# Side-chain changes in a minibinder against an anti-sigma factor antagonist

The target is the anti-sigma factor antagonist of *Xylanibacillus composti*.

Target sequence: MKQVKFQVRTEETEQKITIVAEGELDLSTAPKLTEVIGQSVGRTDKLLEMDLGALQYIDSTGLGVMISMLKERDRLNAGVAISNIPPKIKRLFDITGVSRFLGGSRQ

Starting binder sequence: NPEGLSPSERIIYRRAARTVKDRFLYIWQKTDVEPSDKQAKKLGRLVALIKKAPKAALRIGKELAEDIIKNNKLTSSERKKLKDILAFIKKYL

This is the structural model for those sequences.
Amino acid sequence: MKQVKFQVRTEETEQKITIVAEGELDLSTAPKLTEVIGQSVGRTDKLLEMDLGALQYIDSTGLGVMISMLKERDRLNAGVAISNIPPKIKRLFDITGVSRFLGGSRQ
Amino acid sequence: NPEGLSPSERIIYRRAARTVKDRFLYIWQKTDVEPSDKQAKKLGRLVALIKKAPKAALRIGKELAEDIIKNNKLTSSERKKLKDILAFIKKYL
Repeated sequence: MKQVKFQVRTEETEQKITIVAEGELDLSTAPKLTEVIGQSVGRTDKLLEMDLGALQYIDSTGLGVMISMLKERDRLNAGVAISNIPPKIKRLFDITGVSRFLGGSRQ
Repeated sequence: NPEGLSPSERIIYRRAARTVKDRFLYIWQKTDVEPSDKQAKKLGRLVALIKKAPKAALRIGKELAEDIIKNNKLTSSERKKLKDILAFIKKYL
């Protein structure tokens, strides 16, 4: 089977910037995601969305990068969303408490 | 400091607890082991304690590994991974 190498890219529309993460997010690949986040996180004029639809694996380092992004957008009072979370990874978010950062306000 | 750890001890135990967390995350993402709701809650408790009570987090990790070994259907490879977690924790407890 082809192992998908870790890739991250951005897409931008009038309303949002989408960071698409693909493959395995761990200690070796997290710096690449951190760099791409750093290019976008300050753009408070748009929603920042992270699309995890092609994410295959995430560890504590990857979770930390995501939490840091979510916290920074909250600090900036800027919109943020995580989309297309694979079911296995969603369960890990629930287990590890990451989900509380995703919900923000559920009201 | 609820465990009475020195700064250097706290670093050591926090690192160990994070290692245990990542070993469980690996097992649940890369093997057919499916955690029960109870087992998932134990991992959540472990994660919540890593910063402030890492020795307690390691004890929960021990309980979690023991529970999975006892209550899940495991391949020999999966059983070994869980026993390796127990051996790792024993170094600190």

All structures and outcomes here come from computed predictions, not from measurements of binding.

## Leu25 to Pro and Gln29 to Glu

Changing binder Leu25 to Pro and Gln29 to Glu scores far below the starting design, which remains the working design. In helix 1, Leu25 rests against target Asp59 and Leu92, while Gln29 meets target Tyr57 and Leu92 and hydrogen-bonds to the Ile58 backbone. The variant cannot be placed reliably. Proline may disrupt the helix, and glutamate lacks glutamine's side-chain hydrogen-bond donor.

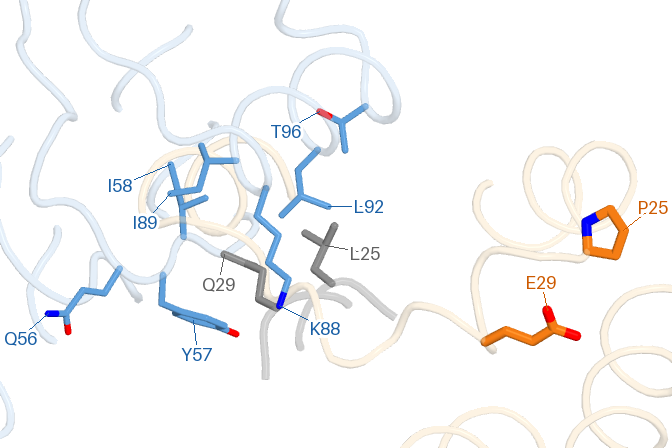
Leu25 to Pro and Gln29 to Glu, overlaid on the earlier pose near target Tyr57, Ile58 and Leu92, with old side chains gray, new ones orange and target residues blue. Each close-up shows one of several predicted models, with close polar atoms joined by dashes; only those that persist from model to model count as bonds in the text.

## Trp28 to Phe

With Trp28 changed to Phe, the binder is predicted to bind more tightly, and this becomes the working design. The helix 1 side chain trades contact with target Ile95 for contact with Leu92. The smaller ring probably fits this hydrophobic surface more comfortably.

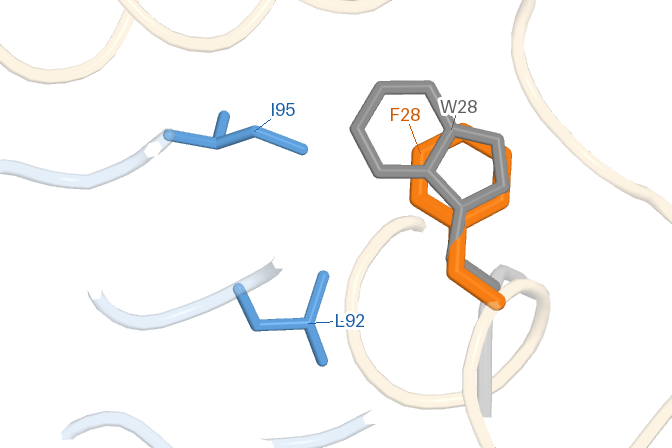
Trp28 to Phe, with target Leu92 and Ile95.

## Gln29 to Arg

The predicted effect of Gln29 to Arg is strongly negative, and the change is dropped. No dependable pose remains. A long, charged side chain may be unable to fit between target Tyr57 and Leu92 while reproducing glutamine's bond to the Ile58 backbone.

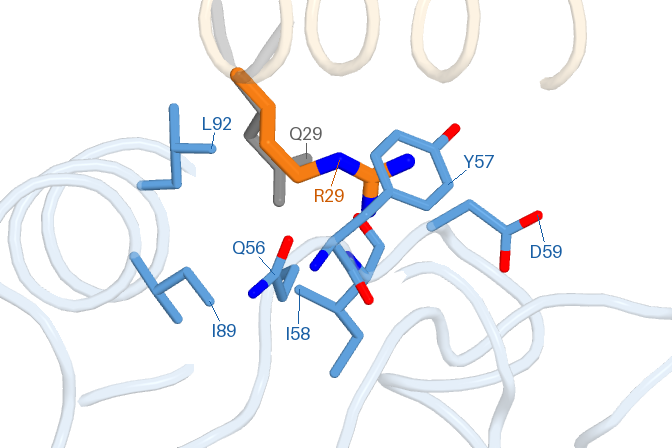
Gln29 to Arg, overlaid on the earlier pose near target Tyr57, Ile58 and Leu92.

## Lys21 to Asn and Leu43 to Phe

Together, Lys21 to Asn and Leu43 to Phe outperform the working design in silico, and both are kept. Position 21 gives up its hydrogen bond to target Ser60 and now only grazes it, and binder Arg18 also loses contact there. In helix 2, Phe43 lies against target Ile95, as leucine did. Its larger surface may help, but the trial cannot separate the changes.

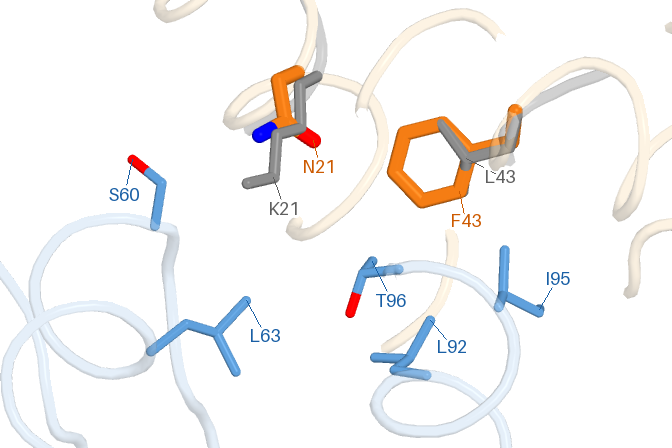
Lys21 to Asn and Leu43 to Phe, with target Ser60, Leu92 and Ile95.

## Asn21 to Met and Ala56 to Glu

The binder carrying Asn21 to Met and Ala56 to Glu scores above the working design and replaces it. Methionine settles against target Ser60, which asparagine hardly reached. Binder position 56, in helix 3, has no persistent target contact in either form. Fuller packing at position 21 is a plausible explanation, though an indirect contribution from Glu56 remains possible.

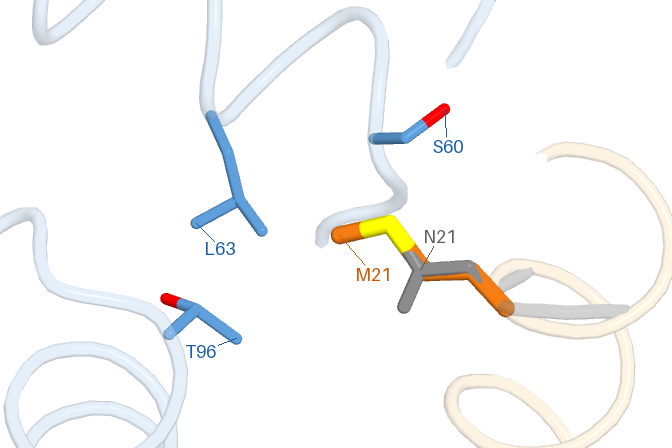
Asn21 to Met, with target Ser60, Leu63 and Thr96.

## Lys80 to Ser

Lys80 to Ser leaves predicted binding essentially unchanged and is not adopted. Neither side chain at this helix 4 position engages the target consistently.

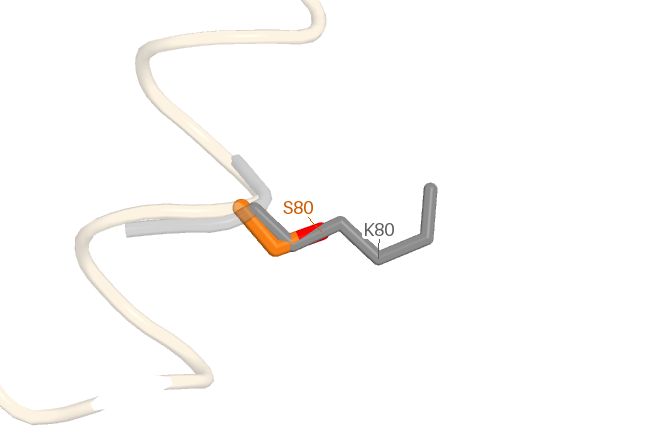
Lys80 to Ser, with no target residue near enough to draw.

## Asp22 to Leu and Leu25 to Ser

A binder with Asp22 to Leu and Leu25 to Ser is predicted to bind much more weakly, so neither is kept. Its placement becomes uncertain. Leucine cannot make Asp22's hydrogen bonds to the side chain and backbone of target Ser60, and serine offers little of the surface that Leu25 lays across target Asp59, Ser60 and Leu92. Either loss could be responsible.

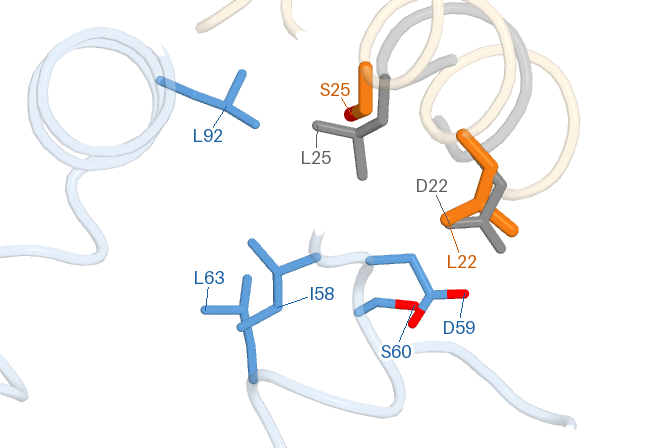
Asp22 to Leu and Leu25 to Ser, with target Asp59, Ser60 and Leu92.

## Met21 to Gln

Met21 to Gln scores about level with the working design, which retains methionine. Glutamine also lies against target Ser60, suggesting that reach matters more here than hydrophobicity.

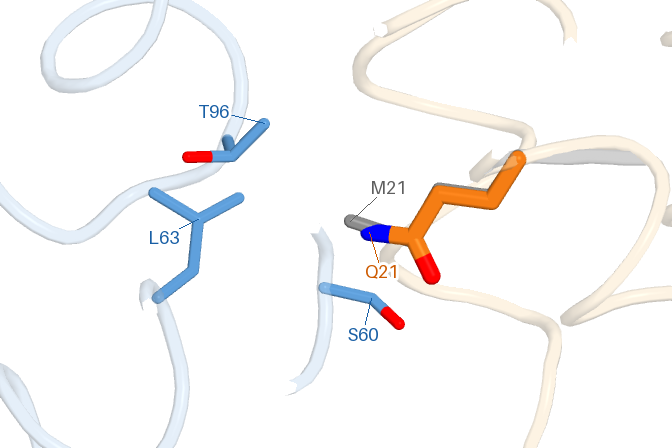
Met21 to Gln, with target Ser60, Leu63 and Thr96.

## Glu34 to Asp and Pro35 to Leu

The loop changes Glu34 to Asp and Pro35 to Leu have little predicted effect and are set aside. Glu34 only brushes target Lys88 and Arg91, whereas Asp34 forms a salt bridge with Arg91. Binder Asp37 loses its own bridge to that arginine, so the exchange may cancel out. Position 35 still bonds to Arg91 through its backbone.

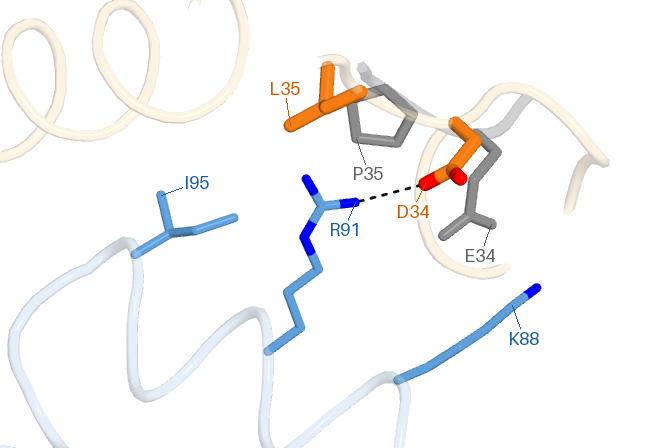
Glu34 to Asp and Pro35 to Leu, with target Lys88 and Arg91.

## Gln29 to Met and Lys30 to Arg

Combining Gln29 to Met with Lys30 to Arg underperforms by a wide margin in silico, and both are discarded. Arginine preserves lysine's salt bridge with target Glu24 and its contact with Tyr57. Methionine sits among target Tyr57, Ile89 and Leu92 but loses the Ile58 backbone bond. That loss is the likelier cause, apparently not offset by a new bond from the binder's Thr31 backbone to target Lys88.

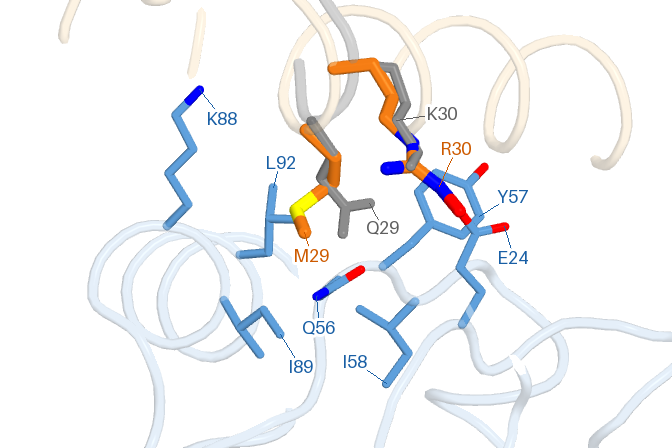
Gln29 to Met and Lys30 to Arg, with target Glu24, Tyr57, Ile58 and Leu92.

## Phe43 to His

Phe43 to His scores far below the working design and is not retained. Histidine still meets target Ile95, and binder Gly44 gains a backbone hydrogen bond to it, while Leu25 loses touch with target Ser60. These shifts hardly explain so large a drop, but a polar ring probably suits the isoleucine less well than leucine or phenylalanine does.

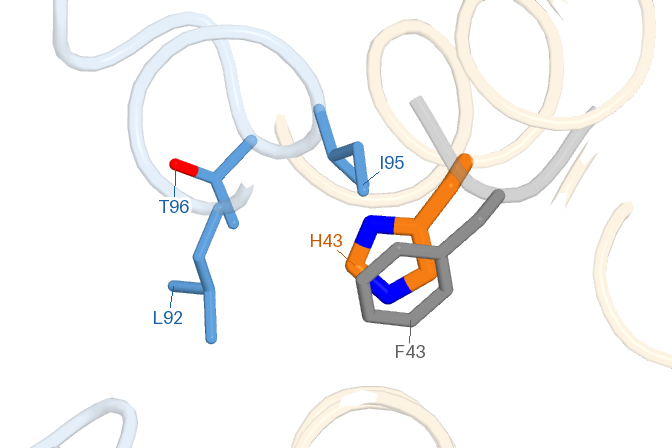
Phe43 to His, with target Leu92, Ile95 and Thr96.

## Arg18 to Gly and Phe28 to Gln

For Arg18 to Gly with Phe28 to Gln, the predicted effect is negative, and the working design stands. In that design, Arg18 of helix 1 again touches target Ser60 and hydrogen-bonds to it, which glycine cannot replicate. Gln28 keeps contact with target Leu92 but is more polar, and binder Pro35 loses its backbone bond to target Arg91. Both changes may contribute.

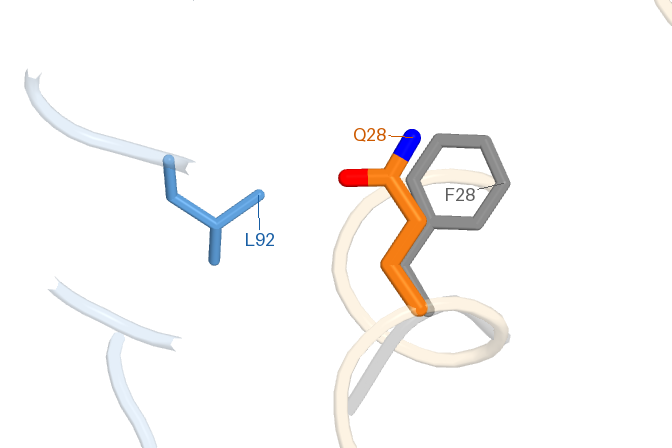
Phe28 to Gln, with target Leu92.

## Leu25 to Lys and Tyr26 to Trp

Much weaker binding is predicted for Leu25 to Lys with Tyr26 to Trp, so neither is carried forward. Tryptophan meets target Tyr57, as tyrosine did. Lysine retains target Leu92 but leaves Asp59 and Ser60, and binder Met21 and Gln29 stop packing against Ser60 and Ile58, respectively. Helix 1 seems less well seated on this target loop, despite new contacts elsewhere.

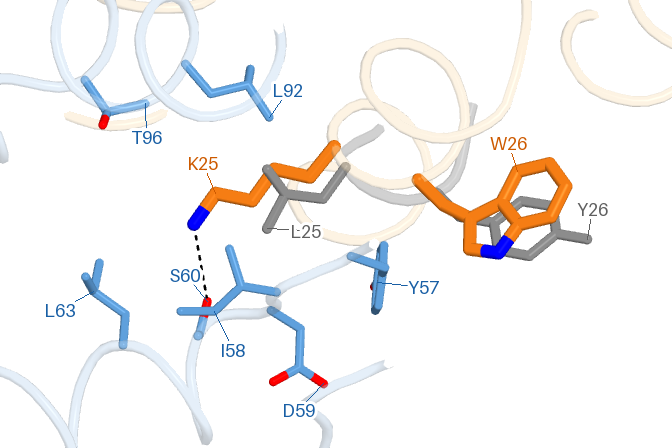
Leu25 to Lys and Tyr26 to Trp, with target Tyr57, Asp59, Ser60 and Leu92.

## Tyr26 to Asp and Gly44 to Glu

Tyr26 to Asp with Gly44 to Glu underperforms in silico and is dropped. A hydrogen bond replaces the ring's packing against target Tyr57, while Glu44 in helix 2 leans on target Ile95, which glycine scarcely met. Some other contacts appear, but binder Leu25, Asp37 and Val47 lose target Ser60, Arg91 and Thr96, respectively. The rearrangement is too broad to suggest a single cause.

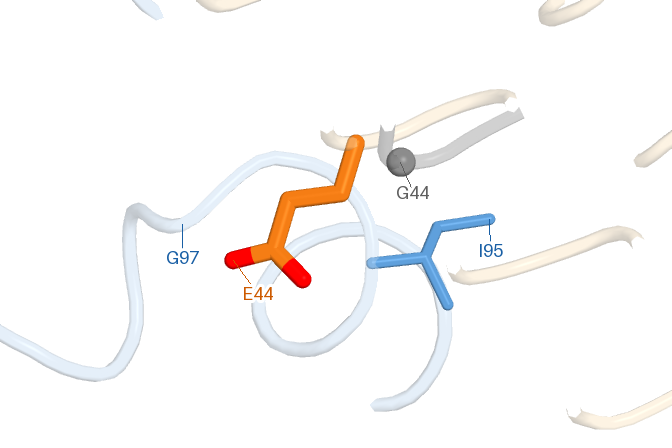
Gly44 to Glu, with target Ile95 and Gly97.

## Asp22 to Glu and Ser36 to Thr

The pair Asp22 to Glu and Ser36 to Thr scores below the working design and is not kept. Glutamate preserves the hydrogen bonds to target Ser60, adds packing there and stays near the like-charged Asp59. Loop position 36 remains marginal to target Arg91. The contacts do not explain the decline.

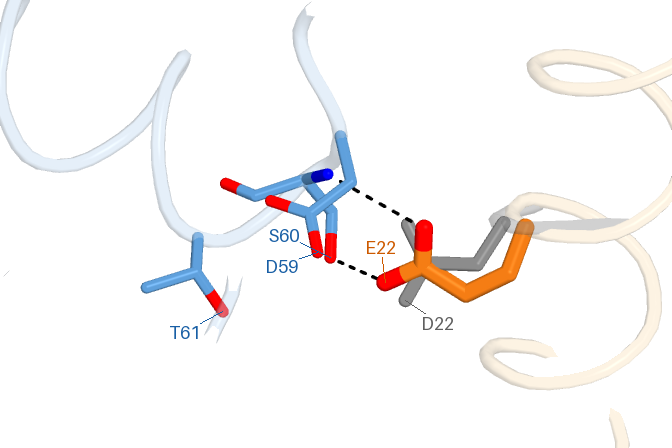
Asp22 to Glu, with target Asp59, Ser60 and Thr61.

## Phe28 to Ile and Gln29 to Tyr

Changing Phe28 to Ile and Gln29 to Tyr has a large negative predicted effect, and both are discarded. The model finds no trustworthy binding arrangement. Isoleucine removes the ring beside target Leu92, and tyrosine may be too bulky for glutamine's place at the Ile58 backbone.

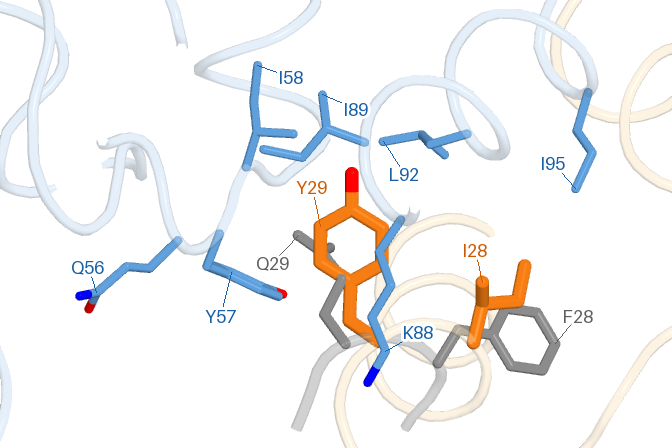
Phe28 to Ile and Gln29 to Tyr, with target Tyr57, Ile58 and Leu92.

## Leu25 to Glu and Ser36 to Val

With Leu25 to Glu and Ser36 to Val, the binder scores far lower, leaving the working design in place. Glutamate gains a hydrogen bond to the target's Ser60 backbone but puts a negative charge against Asp59 and hydrophobic Leu92. This mismatch is the likelier cause, since valine, like serine, only skims target Arg91.

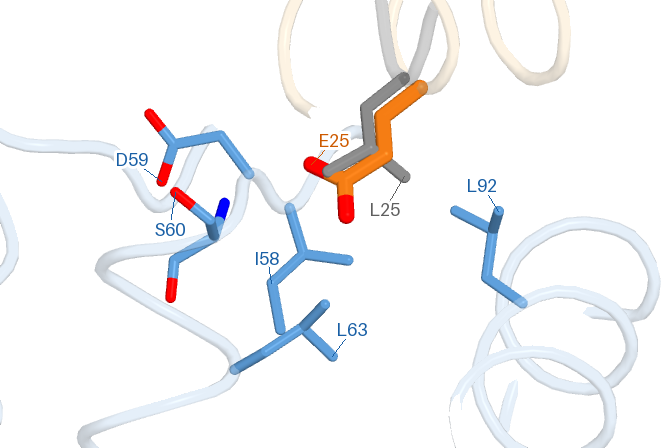
Leu25 to Glu, with target Asp59, Ser60 and Leu92.

## Phe28 to Asn and Gly44 to Gln

Phe28 to Asn with Gly44 to Gln is predicted to bind far more weakly and is not adopted. Asparagine leaves target Leu92 and only grazes Lys88, and binder Asp37 loses its bridge to target Arg91. Gln44 lies against target Ile95 and bonds to its backbone, but this apparently cannot compensate for the missing ring.

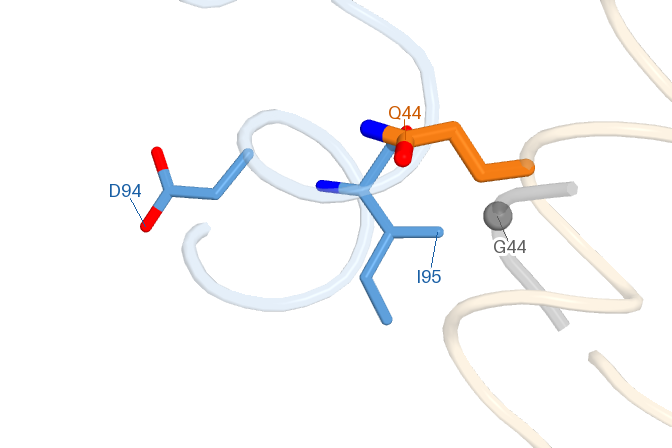
Gly44 to Gln, with target Asp94 and Ile95.

## Asp37 to Glu

Asp37 to Glu, in helix 2, performs about the same in silico, and aspartate stays. The salt bridge with target Arg91 fades to a slight contact, suggesting that it contributes little.

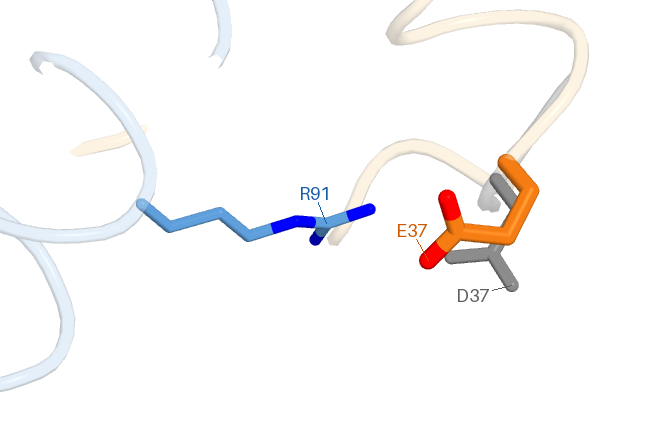
Asp37 to Glu, with target Arg91.

## What the target wants from a binder

The best design carries Lys21 to Met, Trp28 to Phe, Leu43 to Phe and Ala56 to Glu. It scores far above the start, and its interface is predicted with confidence.

Final binder sequence: NPEGLSPSERIIYRRAARTVMDRFLYIFQKTDVEPSDKQAKKFGRLVALIKKAPKEALRIGKELAEDIIKNNKLTSSERKKLKDILAFIKKYL

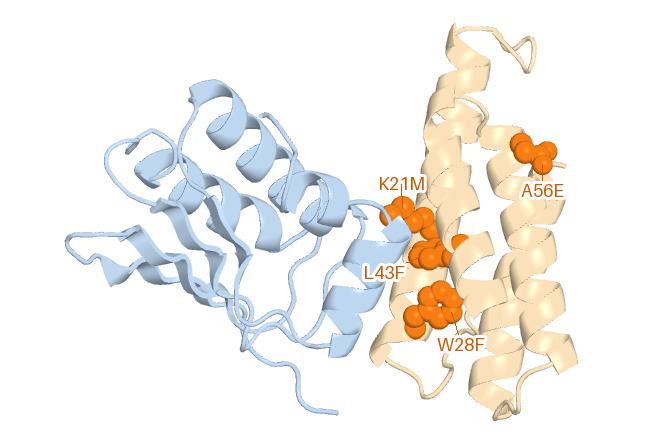
The final complex, with the target pale blue, the binder pale orange and side chains that differ from the start as orange spheres.

The predictions favor hydrophobic side chains over target Leu92, Ile95 and Thr96, supplied by binder Leu25, Phe28, Ala40, Phe43 and Val47. Phenylalanine is preferred to tryptophan at position 28 and strongly preferred to histidine at 43. Every replacement of Leu25 scores far lower, although each comes with a second change.

Along the target's Tyr57 to Ser60 stretch, the predictions favor keeping binder Gln29 for its bond to the Ile58 backbone, and Tyr26 and Lys30 beside Tyr57, with Lys30 also pairing with target Glu24. Around target Ser60, they support hydrogen bonds from Arg18 and Asp22, and either methionine or glutamine at position 21. The loop and helix 2 residues facing target Arg91 appear more tolerant.

The changes to avoid, on this computed evidence, are replacing Gln29, putting proline or a polar or charged residue at position 25, and making positions 28 or 43 polar. New hydrogen bonds elsewhere do not appear to repay those losses.